# Editing an antibody against a helix-turn-helix regulator

An arginine on a helix of the target, a helix-turn-helix transcriptional regulator from Synechococcales, meets acidic side chains from both chains of the starting antibody Fv. All structures and binding outcomes here are computed rather than measured.

Target: MPSLLPSLVTSPTELVSTAERVSPAEQRVLEHLRQGLSNKAIAAVLVLSHRTVESHVSSLLAKTGCGNRSQLLLWALGER

Starting design: VH: QVQLQESGAEVMKPGASVKISCKATGYTSTNYFTEWMKQRPGGGLEYIGEIFLSNGNSYYNEKFKGKATFTADTSSNTAYMQLSSLTSEDSAVYYCARAADGNRYWGQGTTLTVSS VL: DIELTQSPATLSVTPGDSVSLSCRASQSVSEDLHWYQQKSHEPPRLLIKYASERLSGIPSRFSGSGSGTDFTLSINSVETEDFGMYFCGQGTSDPATFGGGTKLEIK

Numbering is sequential along each chain, and the arginine is target R28. Each variant is compared with the working design, the best so far.

## Variant 1

Problem: Tell me if heavy-chain N57K compromises predicted binding.

Solution: No, predicted binding is about the same. In CDR-H2, a hydrogen bond to target E31 becomes a salt bridge, but the lysine also approaches target R34, whose like charge may cancel the gain. The asparagine stays.

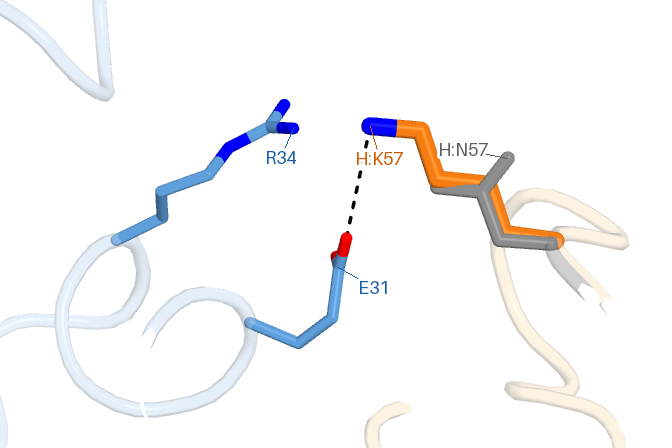
Heavy-chain N57K, old side chain gray and new orange, with target E31 and R34 in blue. The close-ups each come from a single predicted structure, whose polar contacts are dashed; some don't hold up in repeat predictions, and the text doesn't count them.

## Variant 2

Problem: Does heavy-chain G102S tend to improve or spoil modelled binding?

Solution: It seems to do neither. This CDR-H3 position hydrogen-bonds to target A44 backbone to backbone, which either residue can do. Heavy-chain G102 stays, and the variant's loss of packing between light-chain K49 and target V47 has no evident cost.

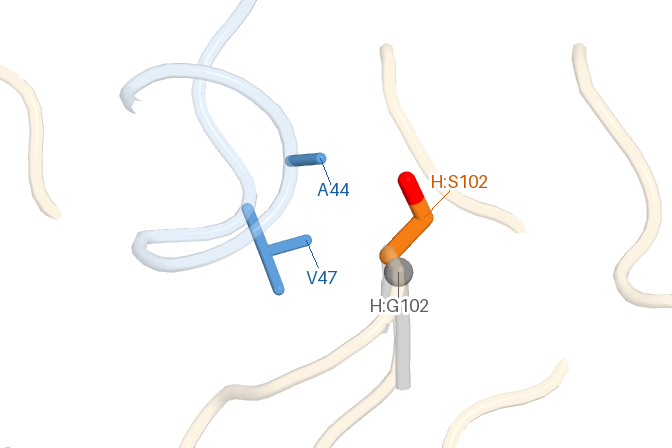
Heavy-chain G102S with target A44 and V47.

## Variant 3

Problem: Does heavy-chain N31T + Y59Q + D101T push predicted affinity up or down?

Solution: Far down, and the edits are dropped. Previously, heavy-chain N31 hydrogen-bonds to target Q35, heavy-chain Y59 rests on target P24, and heavy-chain D101 grazes target A44. The variant cannot be placed reliably, and no single edit can be blamed.

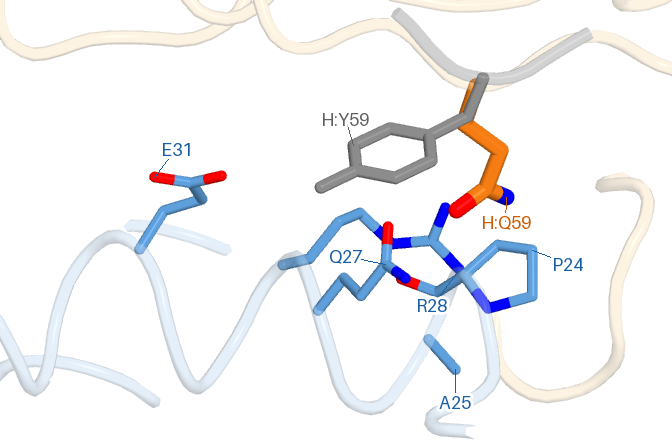
Heavy-chain Y59Q, laid onto the earlier pose, with target P24, A25 and R28.

## Variant 4

Problem: Is light-chain E31S predicted to bind more tightly than the working design?

Solution: No, less tightly, so the glutamate stays. It lies against target S49 from CDR-L1. Serine may be too short to reach, but an uncertain pose leaves the cause open.

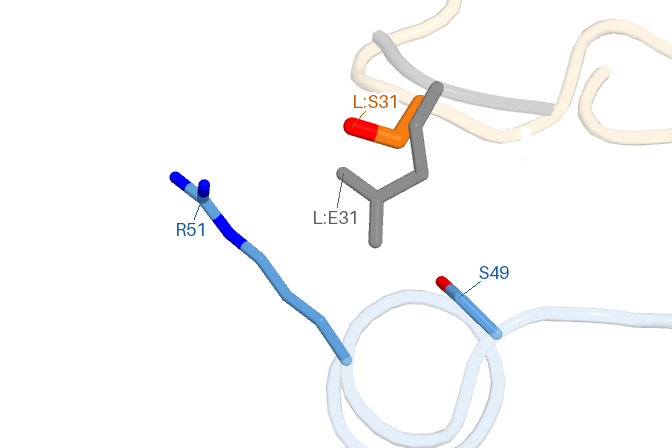
Light-chain E31S with target S49 and R51.

## Variant 5

Problem: What is the computed binding outcome of heavy-chain D101R + light-chain D32T?

Solution: A large reduction, and neither edit is kept. Heavy-chain D101 only brushes target A44, whereas light-chain D32 hydrogen-bonds to target S49 and T52. Disrupting those bonds is a plausible cause, though the edits come together and yield no dependable pose.

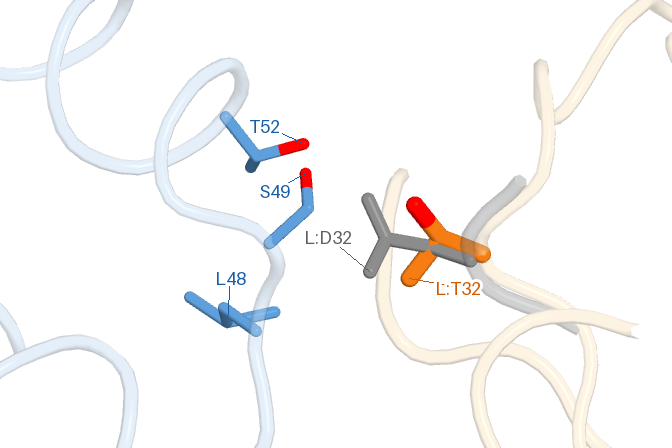
Light-chain D32T, laid onto the earlier pose, with target L48, S49 and T52.

## Variant 6

Problem: Heavy-chain F33Y + Y59W + light-chain D94L and the working design are predicted to bind about equally. True or false?

Solution: False; the variant is predicted to bind better and becomes the working design. Heavy-chain Y33 still lies against target R28 and E31, and heavy-chain W59 offers target P24 a broader ring.

Light-chain L94 packs against target P24 and R28, giving up a salt bridge to that arginine and a hydrogen bond to the target A25 backbone. Meanwhile, heavy-chain E35 gains a salt bridge to target R28, and the light-chain T92 backbone bonds to target H56. This variant alone cannot apportion the credit.

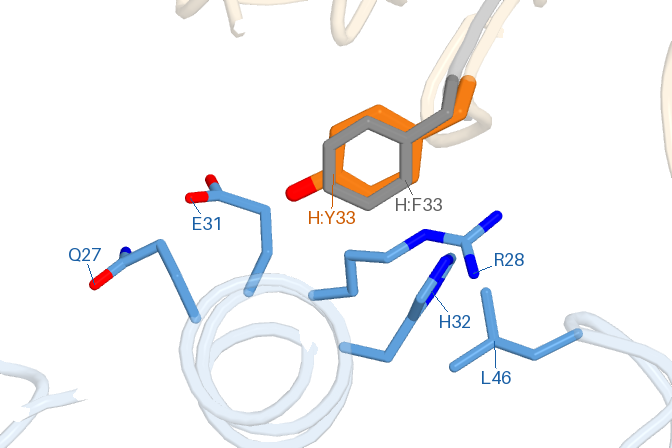
Heavy-chain F33Y with target R28, E31, H32 and L46.

## Variant 7

Problem: Tell me if heavy-chain Y33F + A100F + light-chain L94D compromises predicted binding.

Solution: Yes, severely, and all are discarded. Two edits reverse recent changes beside target R28. The other adds bulk where heavy-chain A100 skims target A44 and V45. Crowding is possible, but there is no trustworthy pose to show it.

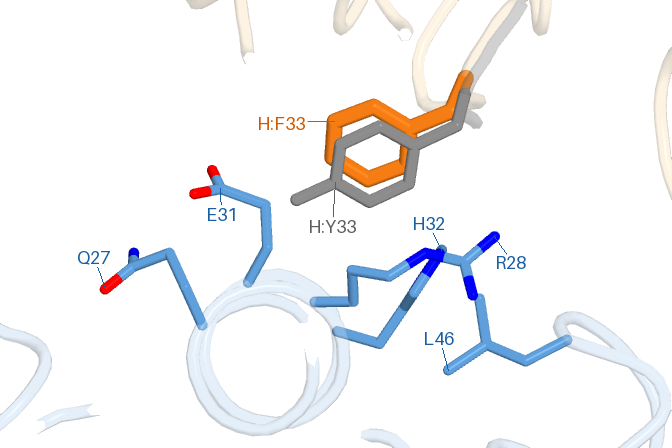
Heavy-chain Y33F, laid onto the earlier pose, with target R28 and E31.

## Variant 8

Problem: Does heavy-chain Y33M tend to improve or spoil modelled binding?

Solution: It tends to spoil it, so tyrosine stays. The CDR-H1 ring packs against target R28 and E31, while methionine only grazes target R28 and L46. Heavy-chain N31 also loses target Q35. A flat ring probably supports these long side chains better than a flexible chain does.

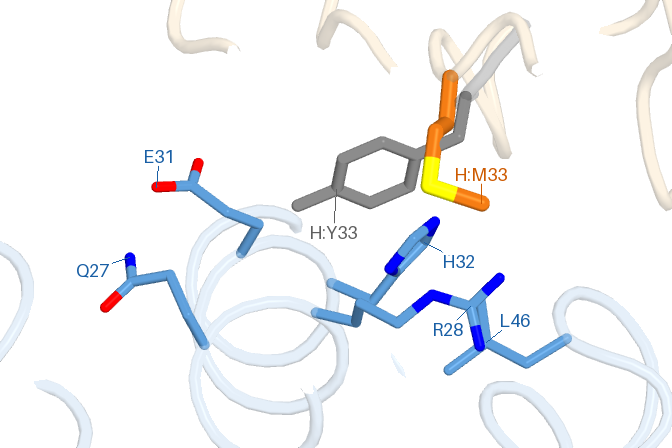
Heavy-chain Y33M with target R28, E31 and L46.

## Variant 9

Problem: In your opinion, does light-chain L94D push predicted affinity up or down?

Solution: Down, so leucine stays in CDR-L3. Aspartate recovers its bonds to target R28 and the A25 backbone, but heavy-chain E35 loses its salt bridge and light-chain T92 its bond to target H56. One salt bridge apparently just replaces another, while leucine's packing against the arginine disappears.

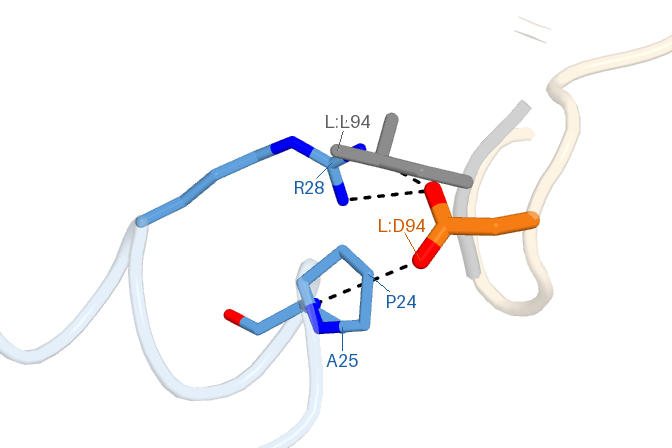
Light-chain L94D with target P24, A25 and R28.

## Variant 10

Problem: Is heavy-chain Y33N + N103L + light-chain S93E expected to bind more tightly than the working design?

Solution: No, less tightly, and it is set aside. Heavy-chain N33 hydrogen-bonds to target H32 but abandons the packing against target R28 and E31. The other two positions make only glancing contact before and after, so the missing ring is the likeliest cause, though not isolated.

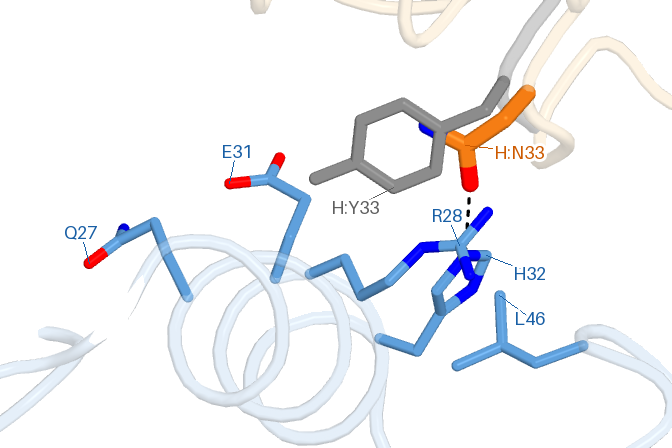
Heavy-chain Y33N with target R28, E31 and H32.

## Variant 11

Problem: What is the predicted binding outcome of light-chain G91N?

Solution: An improvement, which is carried forward. The CDR-L3 glycine hardly reaches target R28 and L48, whereas asparagine hydrogen-bonds to the backbone of target L46 and V47. Even hydrophobic residues offer polar backbone groups, which probably explains why an amide suits. Light-chain D32 also gains packing against target T52, while light-chain T92 loses its bond to target H56.

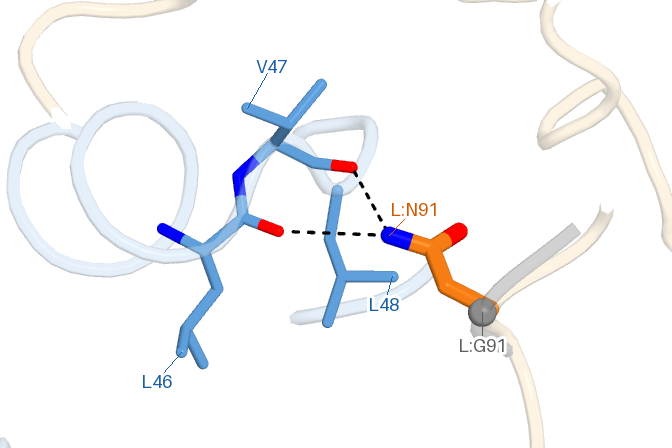
Light-chain G91N with target L46, V47 and L48.

## Variant 12

Problem: Heavy-chain F52L + A100S + R104K and the working design are predicted to bind about equally. True or false?

Solution: False; predicted binding is worse, and the edits are dropped. Heavy-chain F52 covers target E31 and H32, but leucine reaches only the glutamate, and heavy-chain N31 loses its bond to target Q35. Heavy-chain position 100 stays marginal, and heavy-chain K104 no longer holds a like charge near target R28. The losses may outweigh that relief.

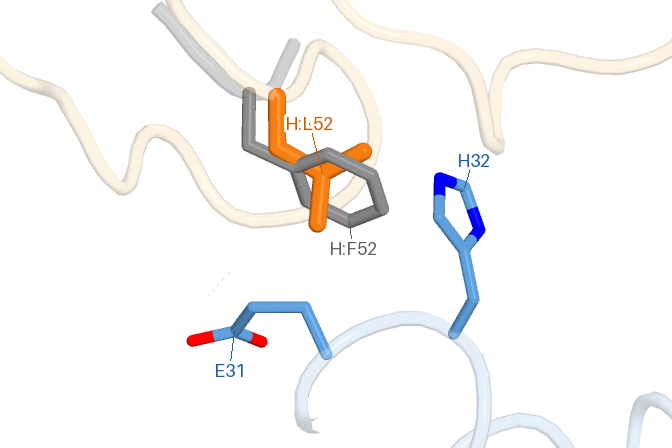
Heavy-chain F52L with target E31 and H32.

## Variant 13

Problem: Tell me if light-chain Y50F + N91Y compromises predicted binding.

Solution: Yes, so neither is kept. In CDR-L2, phenylalanine still covers target V47, L48 and S49 but lacks the hydroxyl that bonds to the L48 backbone. Light-chain Y91 forfeits asparagine's bonds, and light-chain H34 loses one to the target V47 backbone. Packing alone seems a poor substitute along this loop.

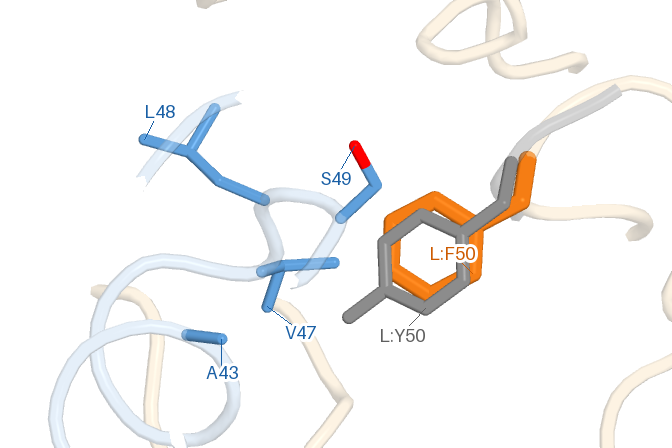
Light-chain Y50F with target V47, L48 and S49.

## Variant 14

Problem: Does light-chain T92Q + L94D tend to improve or spoil modelled binding?

Solution: It tends to improve it, and both edits enter the working design. Threonine makes only faint contacts, while the longer glutamine hydrogen-bonds to target T52. Light-chain D94 again trades leucine's packing for a salt bridge to target R28, replacing that of heavy-chain E35. Heavy-chain Y33 gains target L46, and light-chain E31 loses target S49. Since light-chain L94D alone fares worse, glutamine probably drives the gain, although light-chain N91 is now present too.

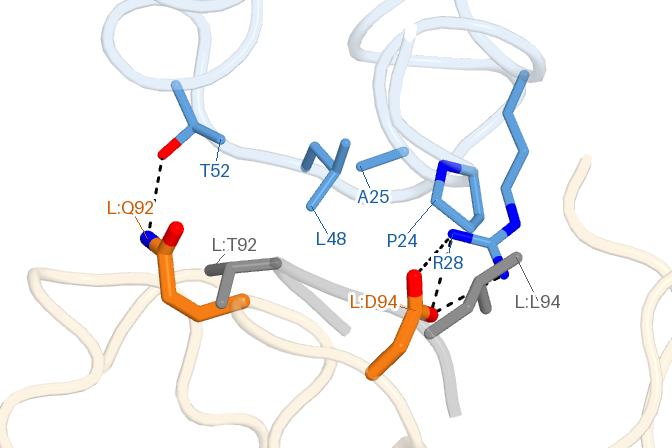
Light-chain T92Q + L94D with target P24, R28 and T52.

## Variant 15

Problem: Does heavy-chain Y32T + R104L push predicted affinity up or down?

Solution: Sharply down, and both are rejected. Heavy-chain position 32 brushes target H32 either way, and heavy-chain position 104 loses only faint contact with target L46 and V47. However, heavy-chain A99 leaves target L46 and heavy-chain G102 loses its bond to target A44, suggesting that CDR-H3 shifts.

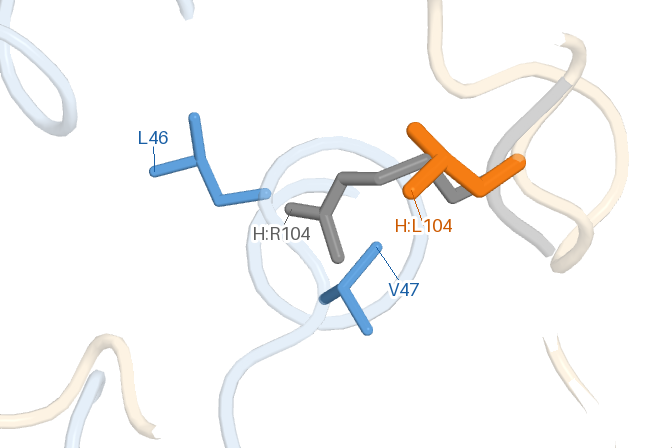
Heavy-chain R104L with target L46 and V47.

## Variant 16

Problem: Is heavy-chain G102A predicted to bind more tightly than the working design?

Solution: No, less tightly, so glycine stays. Alanine keeps the backbone bond to target A44 and adds packing there. Other contacts form too, but heavy-chain N31 loses target Q35 and heavy-chain Y33 leaves target E31. With serine tolerated earlier, neither size nor contacts clearly explain the result.

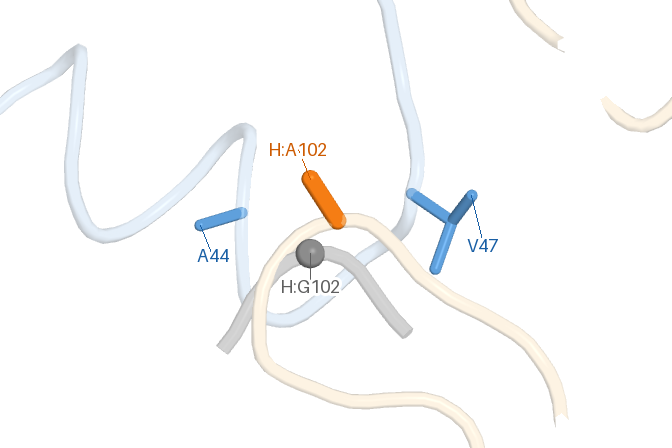
Heavy-chain G102A with target A44 and V47.

## Variant 17

Problem: What is the computed binding outcome of light-chain D32L + N91S + Q92K?

Solution: A large reduction, leaving the working design unchanged. The replaced residues hydrogen-bond to target L46, V47, S49 and T52. Dismantling that network is a likely cause, but the variant's pose is too uncertain to confirm it.

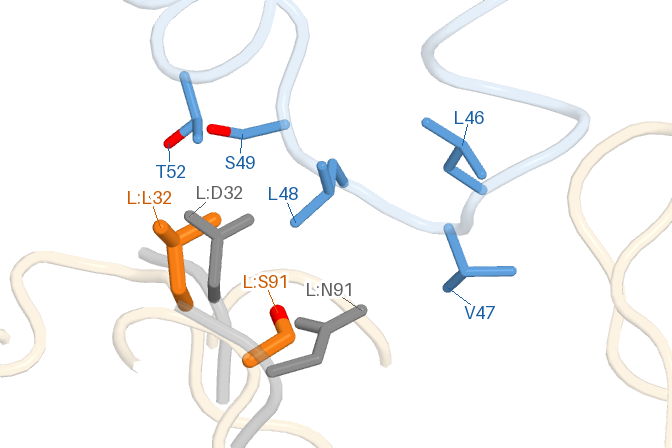
Light-chain D32L + N91S, laid onto the earlier pose, with target L46, V47, S49 and T52.

## What this target wants

Variant 14 is the overall best, with a confidently modelled interface and far better predicted binding than the start. It carries heavy-chain F33Y + Y59W and light-chain G91N + T92Q, with light-chain D94 restored.

Final design: VH: QVQLQESGAEVMKPGASVKISCKATGYTSTNYYTEWMKQRPGGGLEYIGEIFLSNGNSWYNEKFKGKATFTADTSSNTAYMQLSSLTSEDSAVYYCARAADGNRYWGQGTTLTVSS VL: DIELTQSPATLSVTPGDSVSLSCRASQSVSEDLHWYQQKSHEPPRLLIKYASERLSGIPSRFSGSGSGTDFTLSINSVETEDFGMYFCGQNQSDPATFGGGTKLEIK

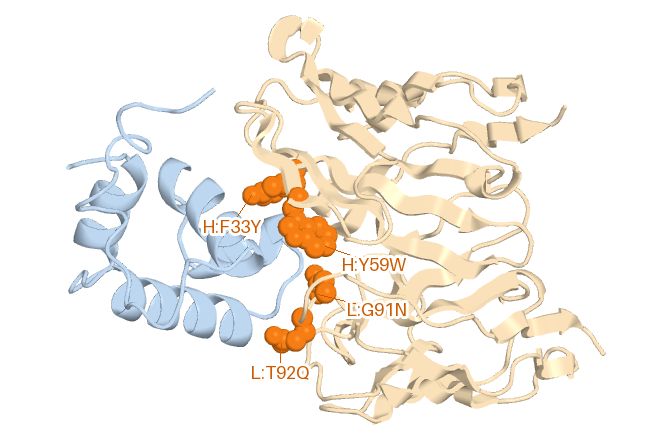
The final complex, target pale blue and binder pale orange, with side chains that differ from the start as orange spheres.

Along the target helix, the predictions favor aromatic rings at heavy-chain 33, 52 and 59, covering target P24, R28, E31 and H32. Heavy-chain N31 hydrogen-bonds to target Q35, and heavy-chain N55 and N57 to target E31. Target R28 pairs with acids: heavy-chain E50 plus either light-chain D94 or, when leucine sits there, heavy-chain E35.

From target L46 to T52, they favor hydrogen-bonding side chains: light-chain D32, H34, Y50, N91 and Q92. Nearby, small heavy-chain A99 and G102 meet target L46 and A44.

The predictions discourage removing the heavy-chain rings, stripping the light chain's hydrogen-bonding groups, and assuming that residues with little target contact, such as heavy-chain Y32 and R104, can be changed freely.